# Shaping a nanobody against an Enterobacterales DNA-binding protein

The target is a DNA-binding protein from Enterobacterales, possibly a single domain of it. The site is a largely helical surface, where hydrophobic side chains and small alanines lie among acidic and other polar residues.

Target sequence: MAKSVLHDDAMVQLLKDSPDFAPVYLHQAFIEIDEPGGYEAFMLALRHVIEASGGMTVIAKRAGISRESLYKSLSPNGNPSFKRIAEVASATGYPISRIATAGLNDNTRPHQAAL

Starting nanobody (VHH): QVQLVESGGGLVQAGGSLRLSCAASGRARPVWLDAWFRRAPGKEREFVAAIGNSYMQKYYTDSVKGRFTISRDHAKNTVSLQMNSLRPEDTAVYYCAAKWLTHLTFRNSHSWGQGTRVTVSA

All structures here are predicted, and the binding outcomes are computed from them rather than measured. Numbering is sequential along each chain, without an antibody scheme. Substitutions are always in the binder, whose variable loops are CDR1, CDR2 and CDR3. Each variant is built on and compared with the working design, the best so far.

## 1. Tyr59His + Asn108Asp

Tyr59 in CDR2 rests against target Val24, His27, Gln28 and Gly103, hydrogen-bonding to His27 and Gln28. Asn108 in CDR3 grazes target His7 and Met11. The variant ranks worse and is dropped.

His59 retains only Val24, and binder Gln57 loses target Ile31. Asp108 gains a backbone hydrogen bond with His7, apparently too little to replace the tyrosine's contacts.

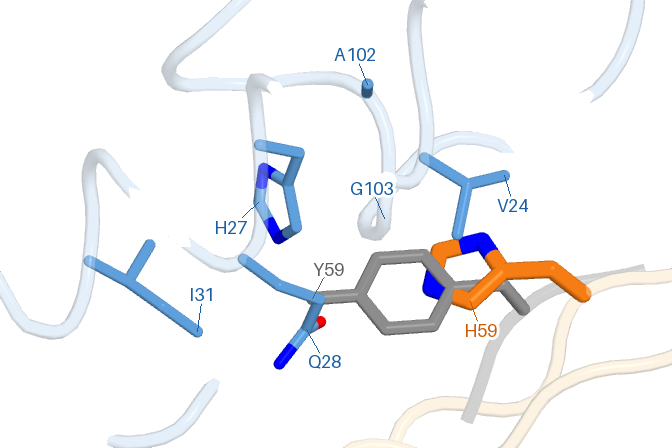
Tyr59His near target Val24, His27 and Gln28, with the old side chain gray, the new one orange and target residues blue. Each close-up shows one of several predicted models, with close polar atoms joined by dashes; only those that persist from model to model count as bonds in the text.

## 2. Phe106Asn + His110Val

In CDR3, Phe106 lies against target Ala41 and Leu44, and His110 against target Ala10 and Leu14. Computed binding is about the same, and the working design stays.

Asn106 makes no lasting contact, and Val110 only brushes target Met11. The lost packing seems to contribute little in this setting.

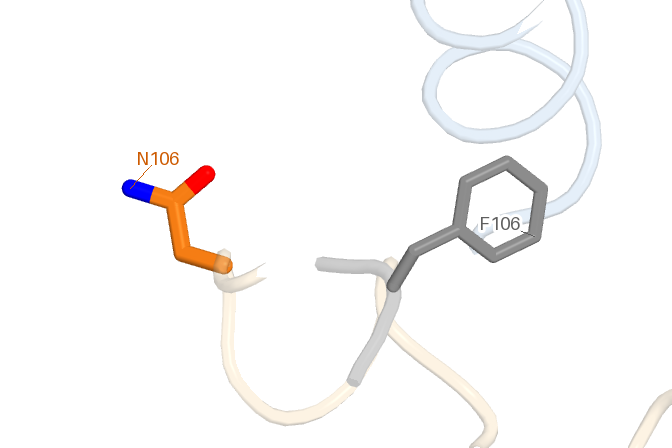
Phe106Asn, with the old binder overlaid on the new pose and no target residue close enough to draw.

## 3. Trp32Arg + Tyr59Asn

Trp32 in CDR1 covers target Tyr25, Gln28 and Ala29 and hydrogen-bonds to Glu32, while binder Tyr59 bonds to target His27 and Gln28. The ranking is essentially unchanged, and neither substitution is kept.

The binder shifts, and Asn59 touches only target Val24. However, Arg32 forms salt bridges with target Glu32 and Glu35, and binder Lys99 also pairs with Glu32. These charge attractions may offset the lost aromatic contacts.

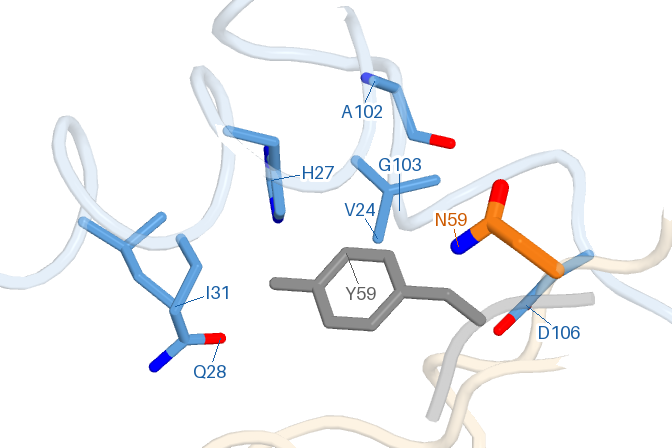
Tyr59Asn beside target Val24, His27 and Gln28.

## 4. Trp32Tyr + Tyr59Ser + Phe106Val

Binder Trp32 and Tyr59 share the target stretch from Val24 to Glu32, and Phe106 meets target Ala41 and Leu44. Predicted binding is weaker, so the variant is set aside.

In a shifted pose, Tyr32 keeps only target Ala29, Ser59 only Val24, and Val106 nothing steady. The smaller side chains probably surrender packing without compensating salt bridges.

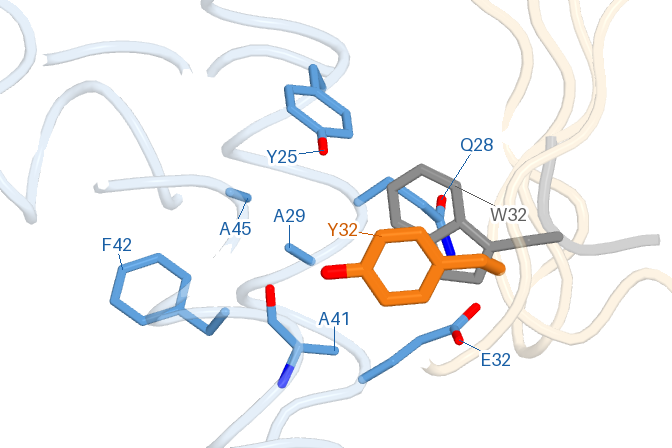
Trp32Tyr with target Tyr25, Gln28, Ala29 and Glu32.

## 5. Leu33Lys + Tyr55Phe

Leu33 in CDR1 nestles against target Phe21 and Gln28, and Tyr55 in CDR2 leans on target Ile31. The pair is expected to reduce affinity sharply and is discarded.

The complex cannot be modelled reliably, so new contacts are unknown. A charge beside Phe21 is a plausible cause, though losing the tyrosine hydroxyl may also matter.

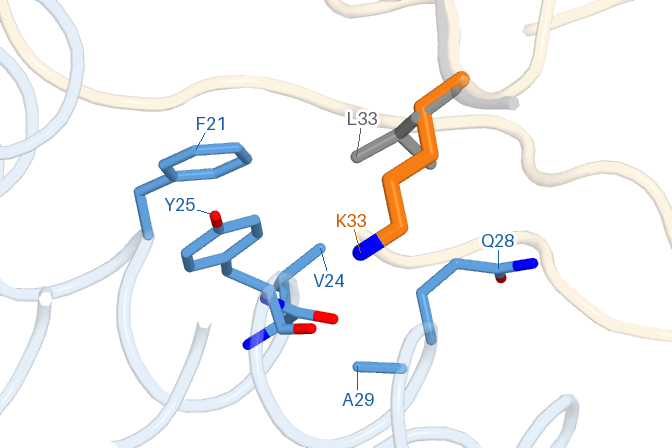
Leu33Lys overlaid on the earlier design's pose, near target Phe21, Val24 and Gln28.

## 6. Leu33Gly + Gly52Ser

Leu33, the neighbour of target Phe21 and Gln28, now changes with CDR2's Gly52, which just reaches Gln28. Computed binding goes down steeply, leaving the working design in place.

No dependable pose emerges. Glycine at 33 would remove hydrophobic packing, while serine at 52 could crowd the loop.

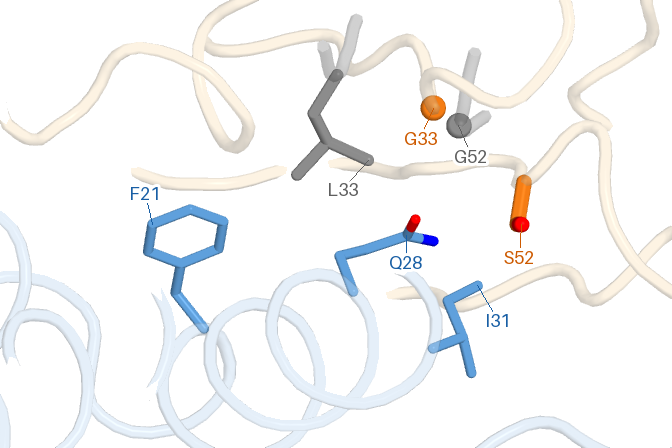
Leu33Gly + Gly52Ser with target Phe21, Gln28 and Ile31.

## 7. Leu101Tyr + Asn108Phe

Both CDR3 residues make glancing contacts, Leu101 with target Glu32 and Ala41, and Asn108 with target His7 and Met11. The variant ranks better and becomes the working design.

Tyr101 settles against target Gly37 and Ala41, and Phe108 against Ala41 and Leu44, although binder Gln57 loses target Ile31. Glycine and alanine leave room for a broad ring to approach, which may explain the gain from this pair.

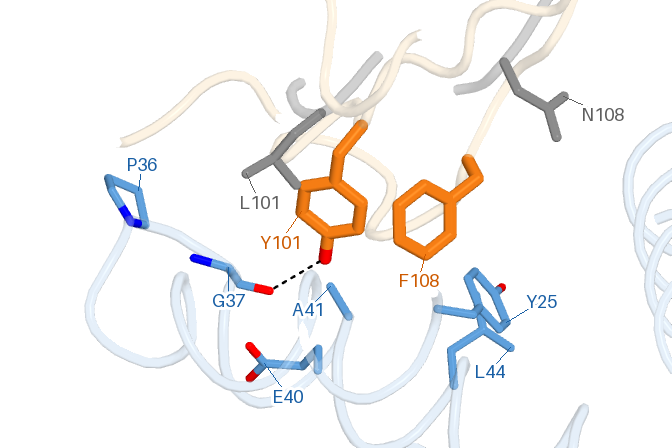
Leu101Tyr + Asn108Phe near target Gly37, Ala41 and Leu44, with the old binder overlaid on the new pose.

## 8. Ser54Ala + Tyr59Val

In CDR2, Ser54 hydrogen-bonds to target Glu32, and Tyr59 to target His27 and Gln28. The change is predicted to diminish binding greatly and is not kept.

The binder's placement is uncertain. Neither new side chain can form hydrogen bonds, so the loop plausibly loses its polar attachments.

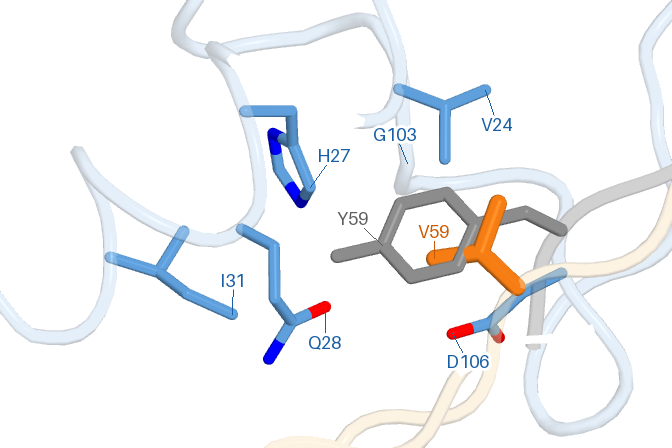
Tyr59Val among target Val24, His27, Gln28 and Gly103.

## 9. Ala50Tyr + Tyr101Ala

Ala50 in CDR2 lightly touches target Val24, while Tyr101 covers target Gly37 and Ala41. This variant ranks far worse and is dropped.

There is no trustworthy pose to inspect. Tyrosine may be too bulky at 50, and alanine at 101 removes the recently gained ring.

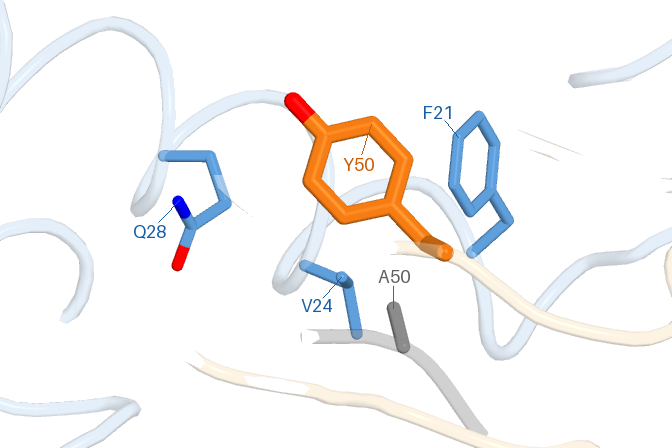
Ala50Tyr with target Phe21, Val24 and Gln28.

## 10. Tyr59Arg + Lys99Pro

Tyr59 bonds to target His27 and Gln28, and Lys99 in CDR3 lies along target Met11 and Tyr25. Predicted binding is much weaker, and the working design stands.

Arg59 keeps target Val24 and bonds to the backbone of target Ala102, but gives up His27 and Gln28. Pro99 has no stable contact. The rearranged hydrogen bonds, proline's constraint on the loop, or both could be responsible.

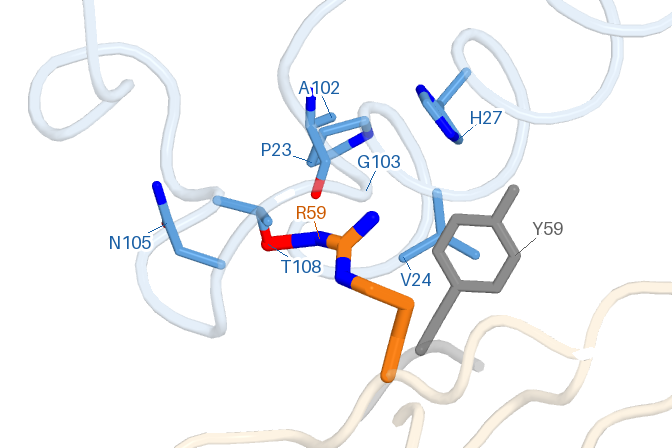
Tyr59Arg near target Val24, His27, Ala102 and Gly103.

## 11. Leu33Ile + Phe108Tyr

Leu33 contacts target Phe21 and Gln28, and Phe108 contacts target Ala41 and Leu44. Computed binding goes down markedly, so both original residues stay.

Ile33 keeps the same partners, but the pose shifts and Tyr108 moves to target Ala10, Met11 and Leu14. The added hydroxyl may suit the nonpolar Ala41 patch poorly, although isoleucine's different branching could also contribute.

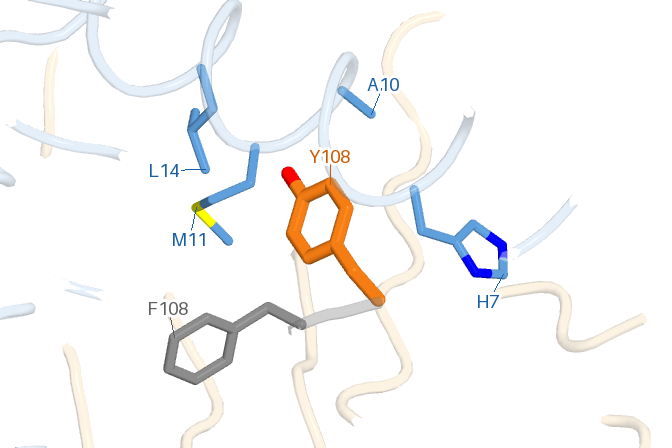
Phe108Tyr near target Ala10, Met11 and Leu14, with the old binder overlaid on the new pose.

## 12. Gly52Arg + Gln57Asn

Gly52 skims target Gln28. Gln57, also in CDR2, touches target His27 and hydrogen-bonds to the backbone of target Gly103. The variant ranks far worse and is discarded.

The prediction yields no reliable arrangement. Arginine may not fit where glycine sits, and the shorter asparagine may fail to reach Gly103.

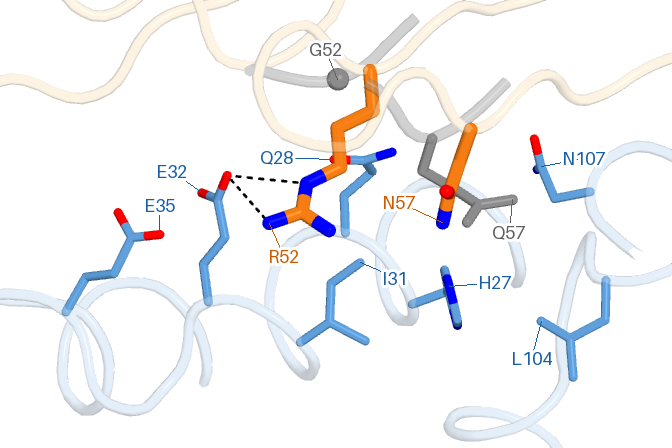
Gly52Arg + Gln57Asn with target His27, Gln28, Ile31 and Glu32.

## 13. Leu33Ala + Phe106Gln + Phe108Met

Leu33 sits against target Phe21 and Gln28, Phe106 now against target Glu40, and Phe108 against target Ala41 and Leu44. Together the substitutions are expected to reduce affinity greatly, and none is retained.

The binder moves. Ala33 and Gln106 lack steady contacts, Met108 merely grazes target His7, and binder Trp32 loses target Tyr25, Gln28 and Ala29. Removing hydrophobic bulk from both loops probably unseats neighbouring residues too.

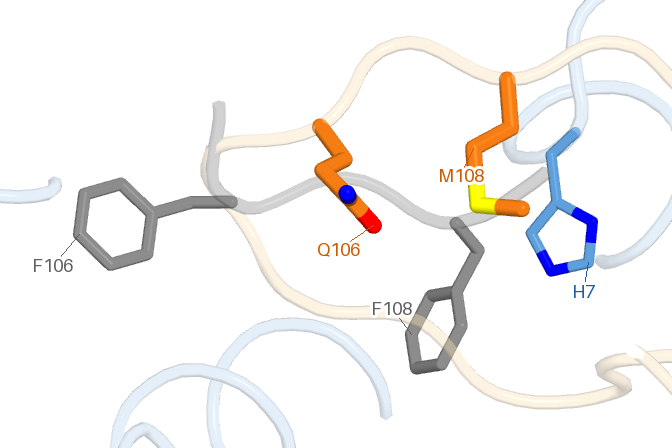
Phe106Gln + Phe108Met with target His7, the old binder overlaid on the new pose.

## 14. Trp32Phe + Gln57Asn

Trp32 covers target Tyr25, Gln28 and Ala29 and bonds to Glu32, while Gln57 reaches target His27 and Gly103. The pair is predicted to boost binding and joins the working design.

Phe32 preserves the packing and rests against Glu32 without the hydrogen bond. Asn57 only brushes target His27, Gln28 and Ile31. A compact ring may fit this helix better, though the effects are not separated. Asparagine's acceptance here also points toward Gly52Arg as the trouble in variant 12.

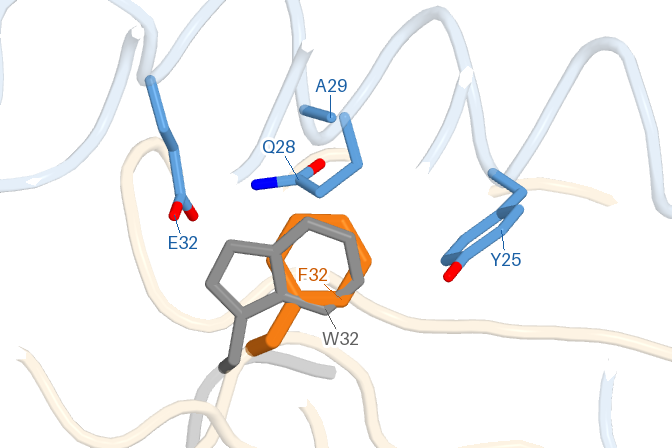
Trp32Phe beside target Tyr25, Gln28, Ala29 and Glu32.

## 15. Ser54Gly + Ser109Tyr

Ser54 touches and hydrogen-bonds to target Glu32, and Ser109 in CDR3 just reaches target His7. Predicted binding is far weaker, so the serines remain.

Gly54 loses Glu32, binder Tyr55 loses target Ile31, and Tyr109 only skims target Lys3 and His7. The missing hydroxyl and a more flexible CDR2 offer a likely explanation, with a cost at 109 also possible.

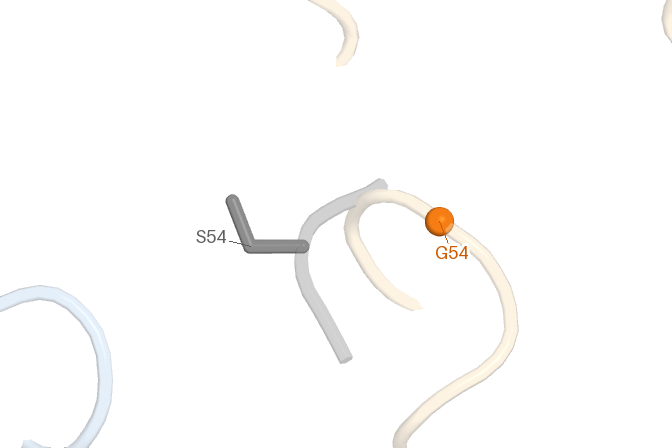
Ser54Gly, with the old binder overlaid on the new pose and no target residue near enough to show.

## 16. Phe32Val + Ser54Phe + Asn57Leu

Phe32 spans target Tyr25, Gln28, Ala29 and Glu32, Ser54 bonds to Glu32, and Asn57 grazes the same helix. The variant ranks much worse and is set aside.

Val32 retains only Glu32, Phe54 meets target Ile31, and Leu57 reaches target Asn107. CDR3 also loses contacts with target Glu40 and Ala41. The new packing apparently cannot replace the ring at 32 and the serine's hydrogen bond.

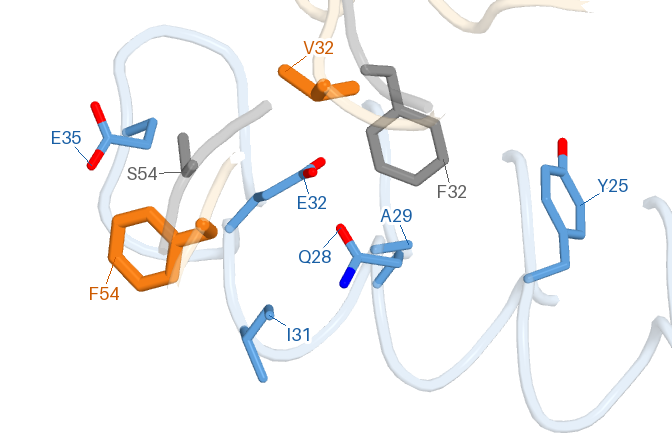
Phe32Val + Ser54Phe with target Tyr25, Gln28, Ile31 and Glu32.

## 17. Ala28Thr + Tyr55Gly + Lys99Val

Binder Ala28 in CDR1 has no regular target partner, Tyr55 leans on target Ile31, and Lys99 on target Met11. Computed binding goes up, and all three substitutions are carried forward.

Thr28 and Gly55 make no lasting contact, and Val99 only brushes Met11. Binder Asn57 now meets Ile31 and binder His110 meets Met11, while Ser54 loses its packing against target Glu32. Smaller side chains may let neighbours settle closer, but the contacts do not clearly explain the gain.

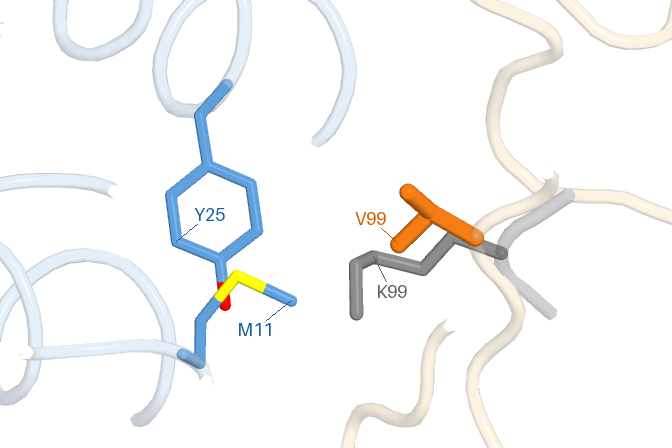
Lys99Val near target Met11 and Tyr25.

## 18. Leu33His + Ser111His

Leu33 still lies against target Phe21 and Gln28, whereas Ser111 in CDR3 has no consistent contact. The substitutions are predicted to diminish binding severely and are dropped.

No credible pose results. A polar ring may fit poorly beside Phe21, although His111 cannot be excluded as a cause.

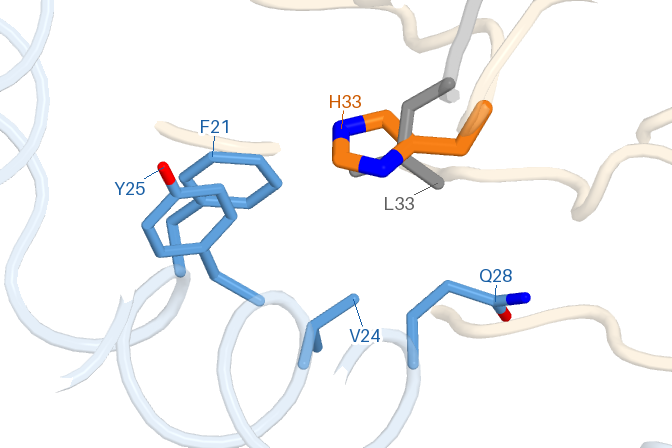
Leu33His among target Phe21, Val24, Tyr25 and Gln28.

## 19. Tyr101Phe + Ser109Glu

Tyr101 rests on target Ala41, and Ser109 now has no steady partner. Predicted binding hardly changes, and the working design is retained.

Phe101 contacts target Glu40 and Ala41, while Glu109 stays unengaged. The hydroxyl at 101 therefore seems dispensable.

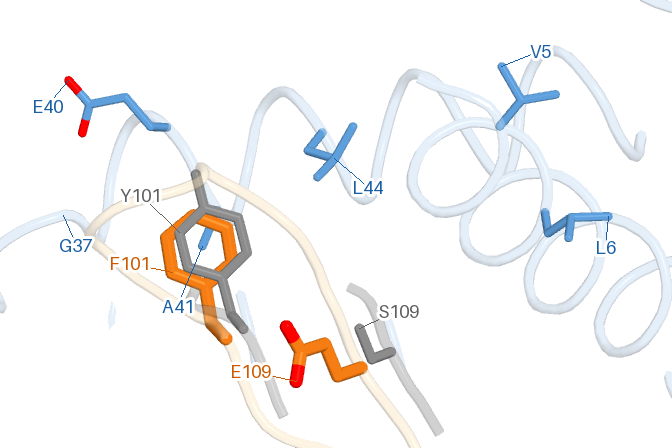
Tyr101Phe + Ser109Glu with target Gly37, Glu40, Ala41 and Leu44.

## The final design and what the target favors

The best design overall is variant 17, which ranks far better than the start and has a confidently predicted interface. It carries Ala28Thr + Trp32Phe + Tyr55Gly + Gln57Asn + Lys99Val + Leu101Tyr + Asn108Phe.

Final sequence: QVQLVESGGGLVQAGGSLRLSCAASGRTRPVFLDAWFRRAPGKEREFVAAIGNSGMNKYYTDSVKGRFTISRDHAKNTVSLQMNSLRPEDTAVYYCAAVWYTHLTFRFSHSWGQGTRVTVSA

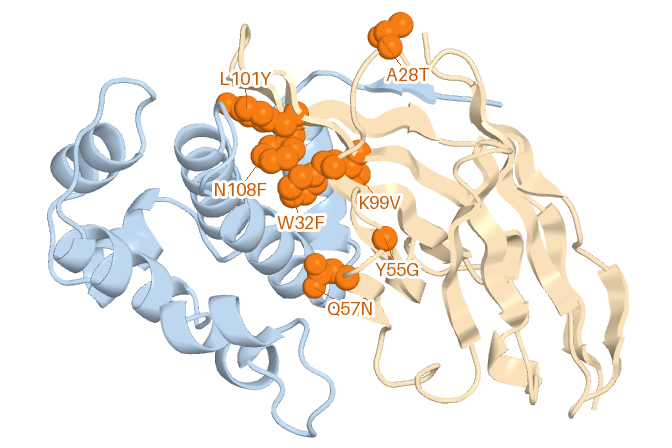
The final complex, with the target pale blue, the binder pale orange and side chains that differ from the start as orange spheres.

The predictions favor aromatic rings laid against the target's helices. Binder Phe32 covers target Tyr25, Gln28, Ala29 and Glu32, and Phe108 spreads over target Tyr25, Ala41, Leu44, Ala45 and His48. Either tyrosine or phenylalanine serves at binder position 101. The unvaried framework residues Phe37, Phe47 and Trp112 together cover target Leu14, Phe21 and Val24, while binder Thr61 hydrogen-bonds to target Asp20.

They also favor keeping binder Leu33 against target Phe21, Ser54 near target Glu32, and Tyr59 bonded to target His27 and Gln28. Replacing Tyr59 breaks even only alongside new salt bridges to the target's glutamates. Binder positions 55 and 99 tolerate smaller residues.

Because substitutions come in groups, cautions about single positions remain inferences. The predictions argue against added bulk at binder positions 50 and 52, valine at 32, tyrosine or methionine in place of Phe108, and every tested replacement of Leu33 or Ser54.